The target is large ribosomal subunit protein uL29 from Pseudomonadota: MKASDLREKAVAELEQELVALRKEQFNLRMQMGSGQGVRPHLFNEARKNIARVKTVIAEKQQASKAS

The starting binder is an antibody Fv: VH: QVQLVQSGAEVKKPGSSVKVSCKASGGNFAEEFVMNSWVRQAPGQGLEWMGGIVPSNGTTNYAQKFQGRVTITADESTSTAYMELSSLRSEDTAVYYCARLTYENFFDVWGQGTTVTVSS VL: DIQMTQSPSSVSTSVGDRVTITCRASQDISDELAWYQQKPGKAPKLLIYDADSLKSGVPSRFSGSGSGTDFTLTISTLQPEDFATYYCQQVLSLPFTFGGGTKVDIK

Folding the sequences together gives this model.
């Protein structure tokens, strides 16, 4: 998931993507809590993508405050 | 608006069990909940997360302190979750809350609380 | 388990004062932190999520800050309805542990 691709999206779309990523991370978190096999690459990748989306949302919201 | 309505207060003897219900109204249980969680608060004490259930698939997770004594279930058709705590002791005297977890990992809707008193 | 240490445990203050409450996590939780207000006999009420995002309908005198291990809730100008107990909660990993609470009382 590239930041440049995210910057092309509206905040509403990015918020929907953030929900999807948090759902994925939550499902992985539940697997870890139940004692099932851990897939640390997938959990870390979801966390990184969440951070990227949040950063782009924050950038777009700061740009719109001048309006 | 989703609301959570819990069952009424209970007085129990040590060694018995209690089952508290948590009914969602004003919305779809499966669509509006990521997890139905249970949090308790002993008199004069702080908040303690006990465990939760994902209503859409029935997955549960329990805090280690309660593992083996707590069972959380959900009935999607009635939008009701249940928490059962067994082998009750006096230190289980508390207010028990149910709460909605959203995908942003916060508890935005809480039930009114159910007081459970464990005394001989 | 991630331990959440909240301070002070209580504060006596007056309407109009600025109140600052801190919360420290035993490990890095990024911004996965929520703040709650609880009045006696009532369920907790969500104020802040993601460490610094104000929940809709919460007055703007409430603000959150911090990342990693150190977090702060600030009430800029205390109002009469703000006398309550405040809790932080980490929501990074199960179990979702709470801080011990900070009681804000009238002086």

The site is largely helical. It presents hydrophobic Val19, Phe26, Met30 and Phe43, polar Gln25 and Asn27, and basic Arg22, Lys23, Arg29, Arg47 and Lys54. Numbering is sequential along each chain, with no antibody scheme applied. All structures and outcomes here are computed, and none is measured. Each round is compared with the template, the best design so far.

## Round 1

Does light-chain E32Q weaken binding? No, predicted binding is about unchanged, and the template stays.

Light-chain Glu32 forms a salt bridge with target Arg22, whereas neutral Gln makes no lasting contact. Heavy-chain Asn61 also loses its hydrogen bond to the target's Gly33 backbone. The bridge seems dispensable, perhaps because light-chain Asp50 also pairs with Arg22.

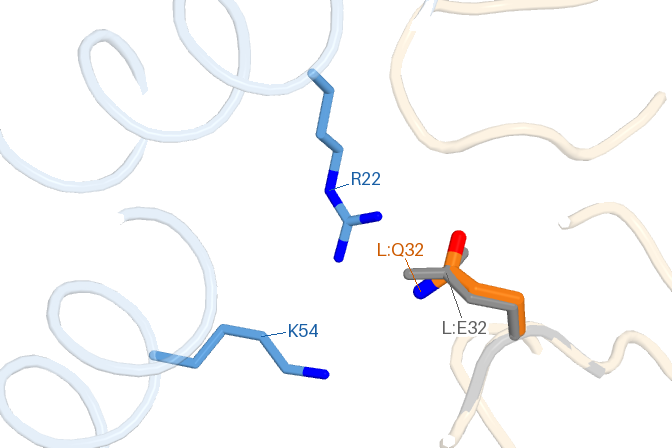
Light-chain E32Q with target Arg22 and Lys54, showing the old side chain in gray, the new in orange and the target's residues in blue. Here and below, any dashes link polar atoms that lie close in one sampled model; the text follows the consensus of the predictions, so the two can differ.

## Round 2

Does light-chain S30D improve binding? Yes, the prediction improves, and this becomes the template.

In CDR-L1, Ser30 only grazes target Arg47. Asp supplies a negative charge and forms a salt bridge with it, which probably explains the gain.

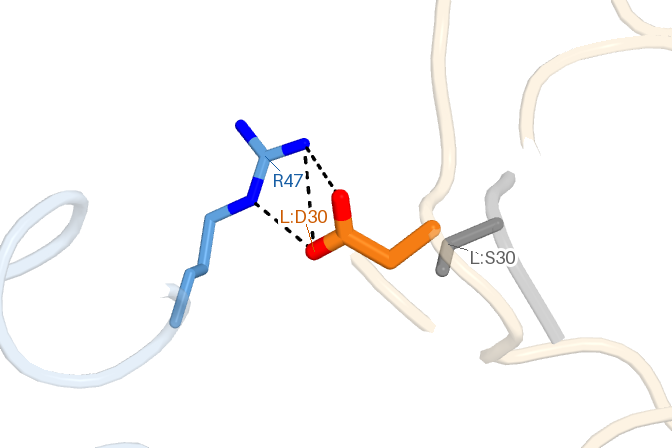
Light-chain S30D with target Arg47.

## Round 3

Is heavy-chain Y103E bad news for binding? Yes, predicted binding is worse, so Tyr stays.

The CDR-H3 ring lies against target Arg22, Lys23 and Phe26. Glu trades this packing for a salt bridge with Lys23. Arg and Lys have long hydrocarbon stems, and covering them appears to be worth more here than pairing a charge.

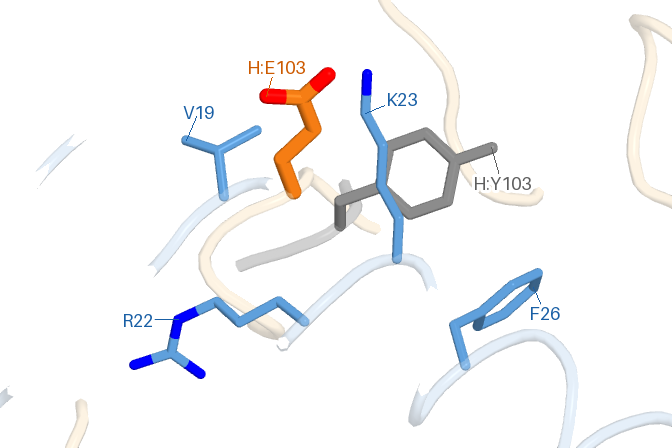
Heavy-chain Y103E with target Val19, Arg22, Lys23 and Phe26.

## Round 4

Do heavy-chain M35P, L101V and D108N, with light-chain D30S, weaken binding? Yes, the prediction is far worse, and the template stands.

In the template, heavy-chain Met35 rests on target Met30, Leu101 brushes target Phe26, and Asp108 has no stable contact. Light-chain Asp30 pairs with target Arg47. The variant cannot be placed reliably, so its contacts are unknown. Shorter hydrophobic side chains and the removed charge may both hurt, but their effects cannot be separated.

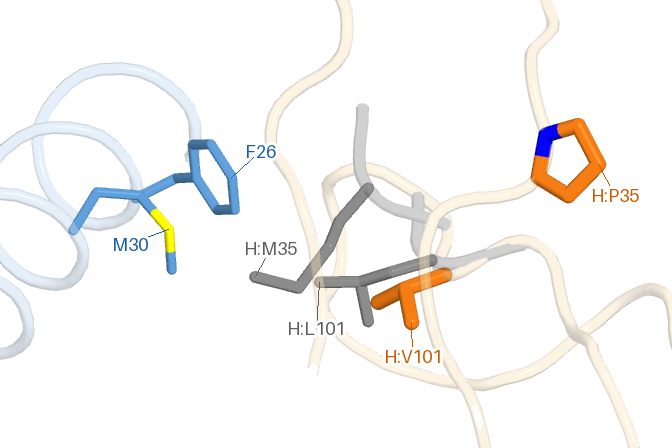
Heavy-chain M35P and L101V, laid onto the template's pose, with target Phe26 and Met30.

## Round 5

Do heavy-chain V34K, V54Y, N61T and Y103D improve binding? No, they make predicted binding much worse and are dropped.

Beforehand, heavy-chain Val34 and Val54 touch target Phe26, Asn61 meets target Gly33, and Tyr103 covers target Arg22, Lys23 and Phe26. Afterwards the binding position is uncertain. Charges replacing hydrophobic contacts are a plausible cause, though no single substitution can be blamed.

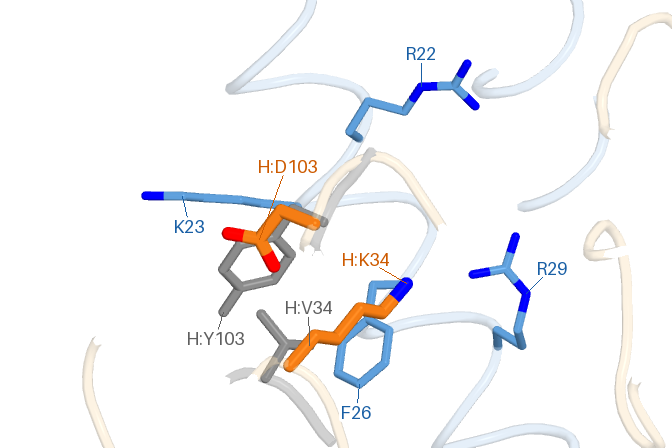
Heavy-chain Y103D and V34K, laid onto the template's pose, with target Arg22, Lys23, Phe26 and Arg29.

## Round 6

Is heavy-chain N61Y bad news? Yes, binding is predicted to suffer, and Asn is kept.

Asn61, in CDR-H2, sits against target Gly33. With Tyr, no dependable arrangement of the complex emerges. A large ring may fit poorly so near the target's backbone.

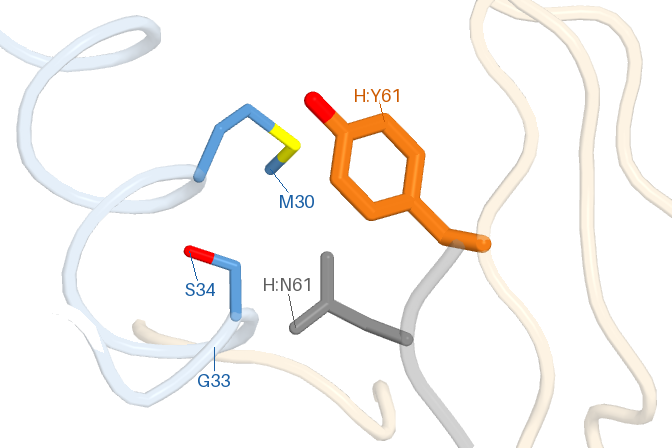
Heavy-chain N61Y with target Met30, Gly33 and Ser34.

## Round 7

Does heavy-chain F33H weaken binding? No, predicted binding is much stronger, giving a new template.

Phe33, in CDR-H1, has no persistent contact. His nestles against target Lys23 and Phe26 and hydrogen-bonds to target Asn27, something a Phe side chain cannot do. That polar partnership may anchor the loop. Meanwhile heavy-chain Tyr103 reaches target Val19, and heavy-chain Val34 leaves Phe26.

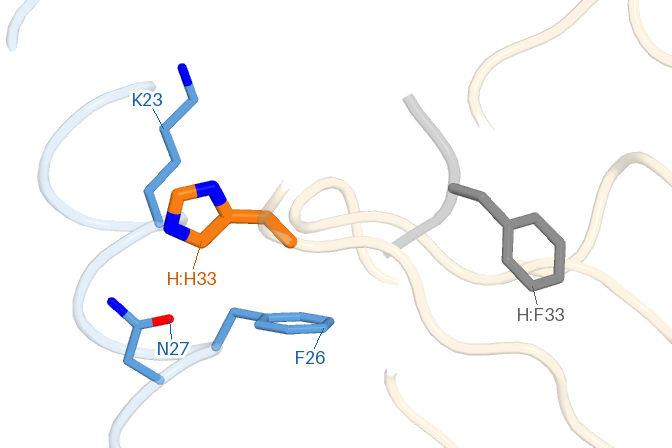
Heavy-chain F33H, with the old binder laid onto the new pose, beside target Lys23, Phe26 and Asn27.

## Round 8

Do heavy-chain T59I, L101F and Y103F, with light-chain E32Y, improve binding? Yes, the prediction is better, and all four enter the template.

On the heavy chain, Ile59 presses on target Met30, which Thr only skims. Phe101 extends Leu's contact with target Phe26 to Met30, and Phe103 adds Phe26 to Tyr's contacts with target Val19, Arg22 and Lys23.

On the light chain, Tyr32 gives up the bridge to target Arg22, hydrogen-bonds to target Gln25 and lies against both Gln25 and Arg47. Light-chain Asp28 gains a salt bridge and Asp30 gains packing, both with Arg47, while the light-chain Val91 backbone bonds to target Arg29. Fuller surface coverage probably helps, but the credit belongs to the set.

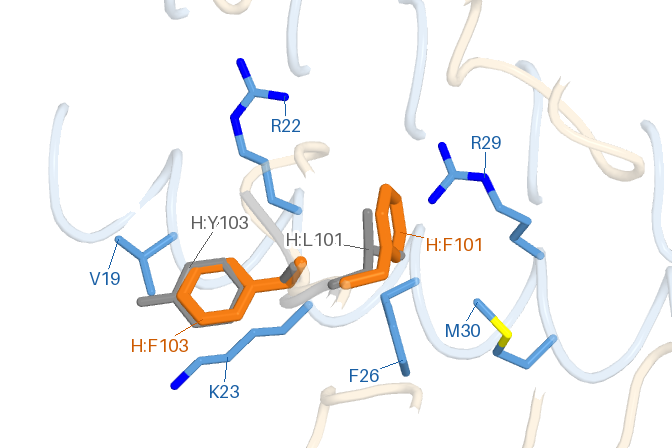
Heavy-chain Y103F and L101F with target Val19, Arg22, Lys23, Phe26, Arg29 and Met30.

## Round 9

Is heavy-chain H33N bad news? No, it is predicted to be neither good nor bad, and His stays.

Asn preserves the packing against target Lys23 and Phe26 and the hydrogen bond to target Asn27. This suggests that the position needs a hydrogen-bonding group more than a ring.

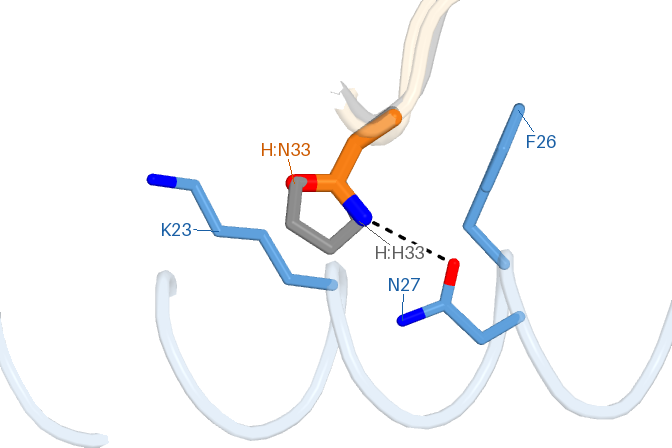
Heavy-chain H33N with target Lys23, Phe26 and Asn27.

## Round 10

Does light-chain F96W weaken binding? No, predicted binding hardly moves, and Phe remains.

Either CDR-L3 ring leans on target Arg29. With Trp, light-chain Leu94 reaches target Met30, but heavy-chain Phe101 loses target Phe26 and Met30, and light-chain Asp28 loses its bridge to target Arg47. The extra bulk seems to redistribute contacts without net benefit.

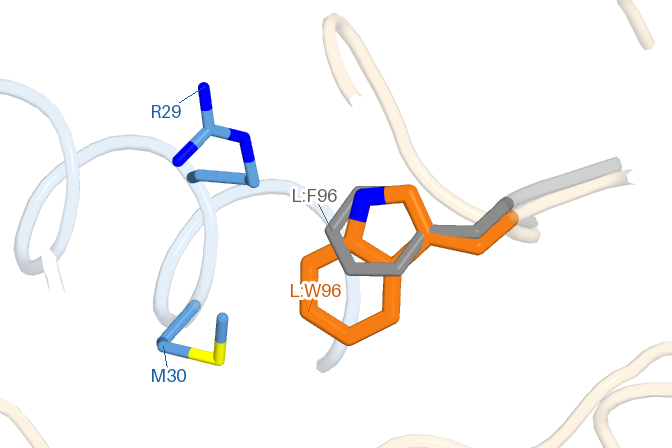
Light-chain F96W with target Arg29 and Met30.

## Round 11

Does light-chain S93K improve binding? No, it is roughly neutral in the prediction and is not kept.

Ser93 just reaches target Arg29. Lys lies against target Phe43 but brings positive charge near target Arg47, and light-chain Tyr32 loses contact with that arginine. Gain and cost may cancel.

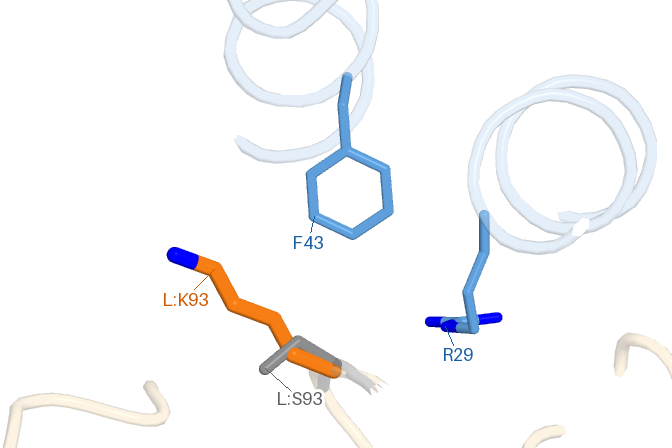
Light-chain S93K with target Arg29 and Phe43.

## Round 12

Are heavy-chain T60V, N61I and F103Y, with light-chain D50S, bad news? No, predicted binding is much the same, so the template holds.

Heavy-chain position 60 grazes target Ser34 either way, and both rings at 103 cover the same residues. Heavy-chain Ile61 loses Asn's hydrogen bonds to the backbone of target Met30 and Ser34, but packs against both and Gly33. Light-chain Ser50 forfeits the salt bridges to target Arg22 and Lys54. These polar contacts appear expendable in this combination, though compensation is possible.

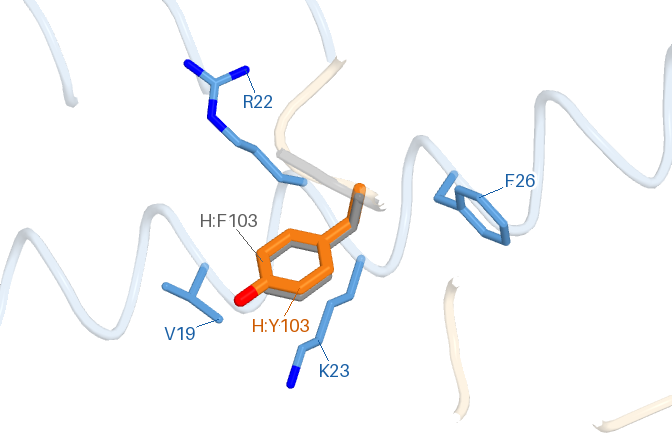
Heavy-chain F103Y with target Val19, Arg22, Lys23 and Phe26.

## Round 13

Do heavy-chain I59L, N61Y and T102I, with light-chain L94I, weaken binding? Yes, greatly, according to the prediction, and none is kept.

On the heavy chain, Leu59 loses Ile's contact with target Met30, and Phe101 also leaves it. Tyr61 touches Met30 but gives up Asn's backbone hydrogen bonds and its packing against target Gly33 and Ser34. Ile102 loses Thr's faint contact with target Phe26. Light-chain position 94 shifts from target Arg29 to Met30. Round 6 makes Tyr61 a suspect, but the others may contribute.

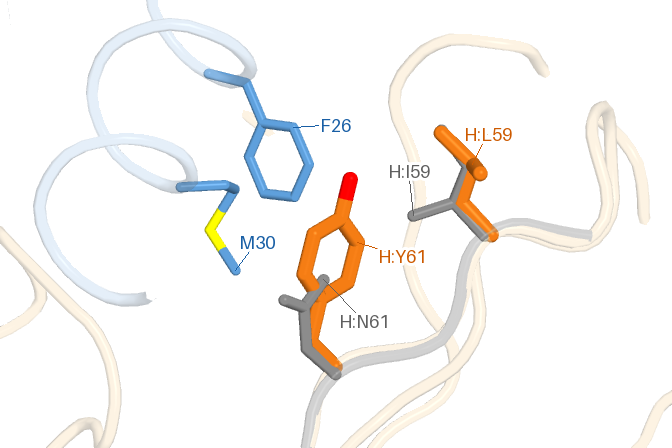
Heavy-chain N61Y and I59L, with the old binder laid onto the new pose, beside target Phe26 and Met30.

## Round 14

Does light-chain L92P improve binding? No, it worsens predicted binding, so Leu stays.

Leu92 touches target Phe43 and Arg47, and its backbone hydrogen-bonds to target Arg29. Pro retains only Phe43, perhaps because its rigid ring reshapes CDR-L3. Light-chain Asp28 also loses its bridge to Arg47, light-chain Asp30 its packing there, and heavy-chain Phe101 its contact with target Met30.

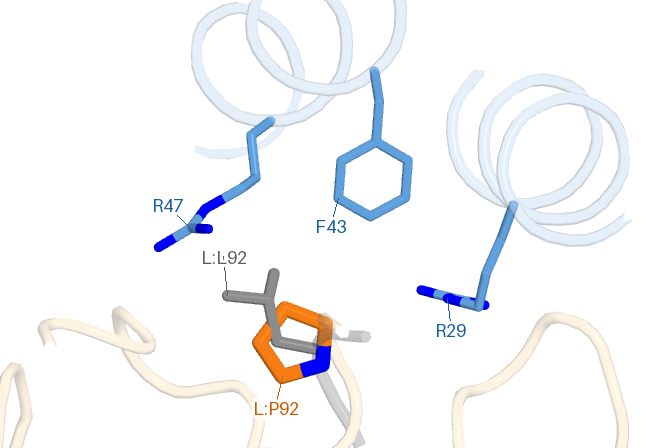
Light-chain L92P with target Arg29, Phe43 and Arg47.

## Round 15

Is light-chain D28L bad news? No, the prediction is about level, and Asp remains.

Leu keeps the backbone hydrogen bond to target Arg47 but loses the salt bridge, and light-chain Asp30 stops packing there. Asp30 still offers a negative charge, which may make a second one redundant.

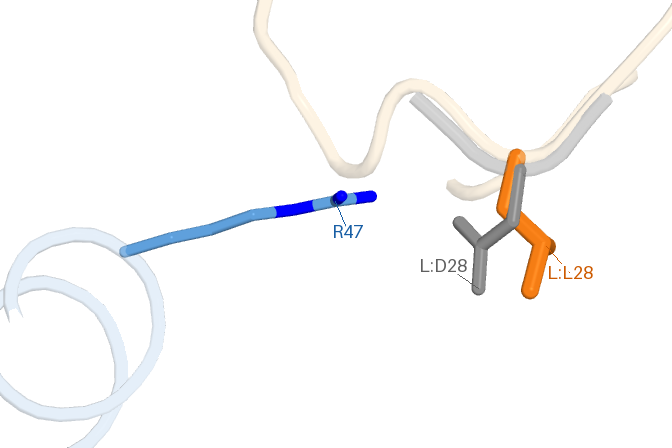
Light-chain D28L with target Arg47.

## The resulting design

The best design comes from round 8: VH: QVQLVQSGAEVKKPGSSVKVSCKASGGNFAEEHVMNSWVRQAPGQGLEWMGGIVPSNGITNYAQKFQGRVTITADESTSTAYMELSSLRSEDTAVYYCARFTFENFFDVWGQGTTVTVSS VL: DIQMTQSPSSVSTSVGDRVTITCRASQDIDDYLAWYQQKPGKAPKLLIYDADSLKSGVPSRFSGSGSGTDFTLTISTLQPEDFATYYCQQVLSLPFTFGGGTKVDIK

It carries heavy-chain F33H, T59I, L101F and Y103F, and light-chain S30D and E32Y. Its modelled interface is confident, and its predicted binding is far better than the starting binder's.

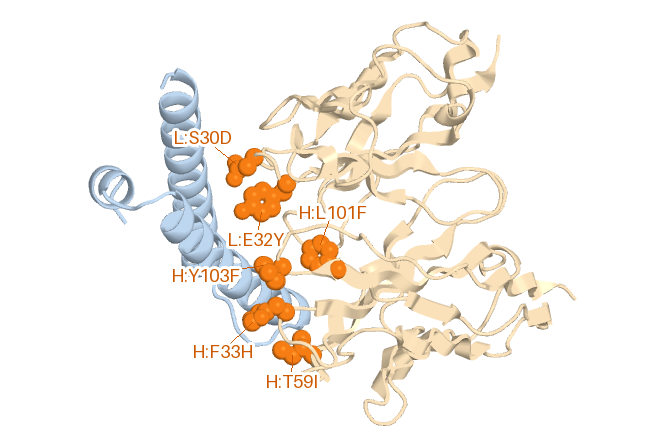
The final complex, with the target pale blue, the binder pale orange and side chains that differ from the start as orange spheres.

## What this target wants

The predictions favor a hydrogen-bonding side chain, His or Asn, at heavy-chain 33 facing target Asn27, and Asp at light-chain 30 facing target Arg47. They favor an aromatic ring at heavy-chain 103 across target Val19, Arg22, Lys23 and Phe26. Hydrophobic heavy-chain residues at 35, 54, 59 and 101 cover the target's Phe26 and Met30 patch, though none is tested alone. Light-chain Tyr32 meets target Gln25, while light-chain Leu92 and an aromatic at 96 help hold target Arg29.

The predictions disfavor an acid at heavy-chain 103, Tyr at heavy-chain 61 and Pro at light-chain 92. Although the site is basic, salt bridges from light-chain 28, 32 and 50 appear optional, and gaining a bridge at the expense of aromatic packing is predicted to be a poor trade.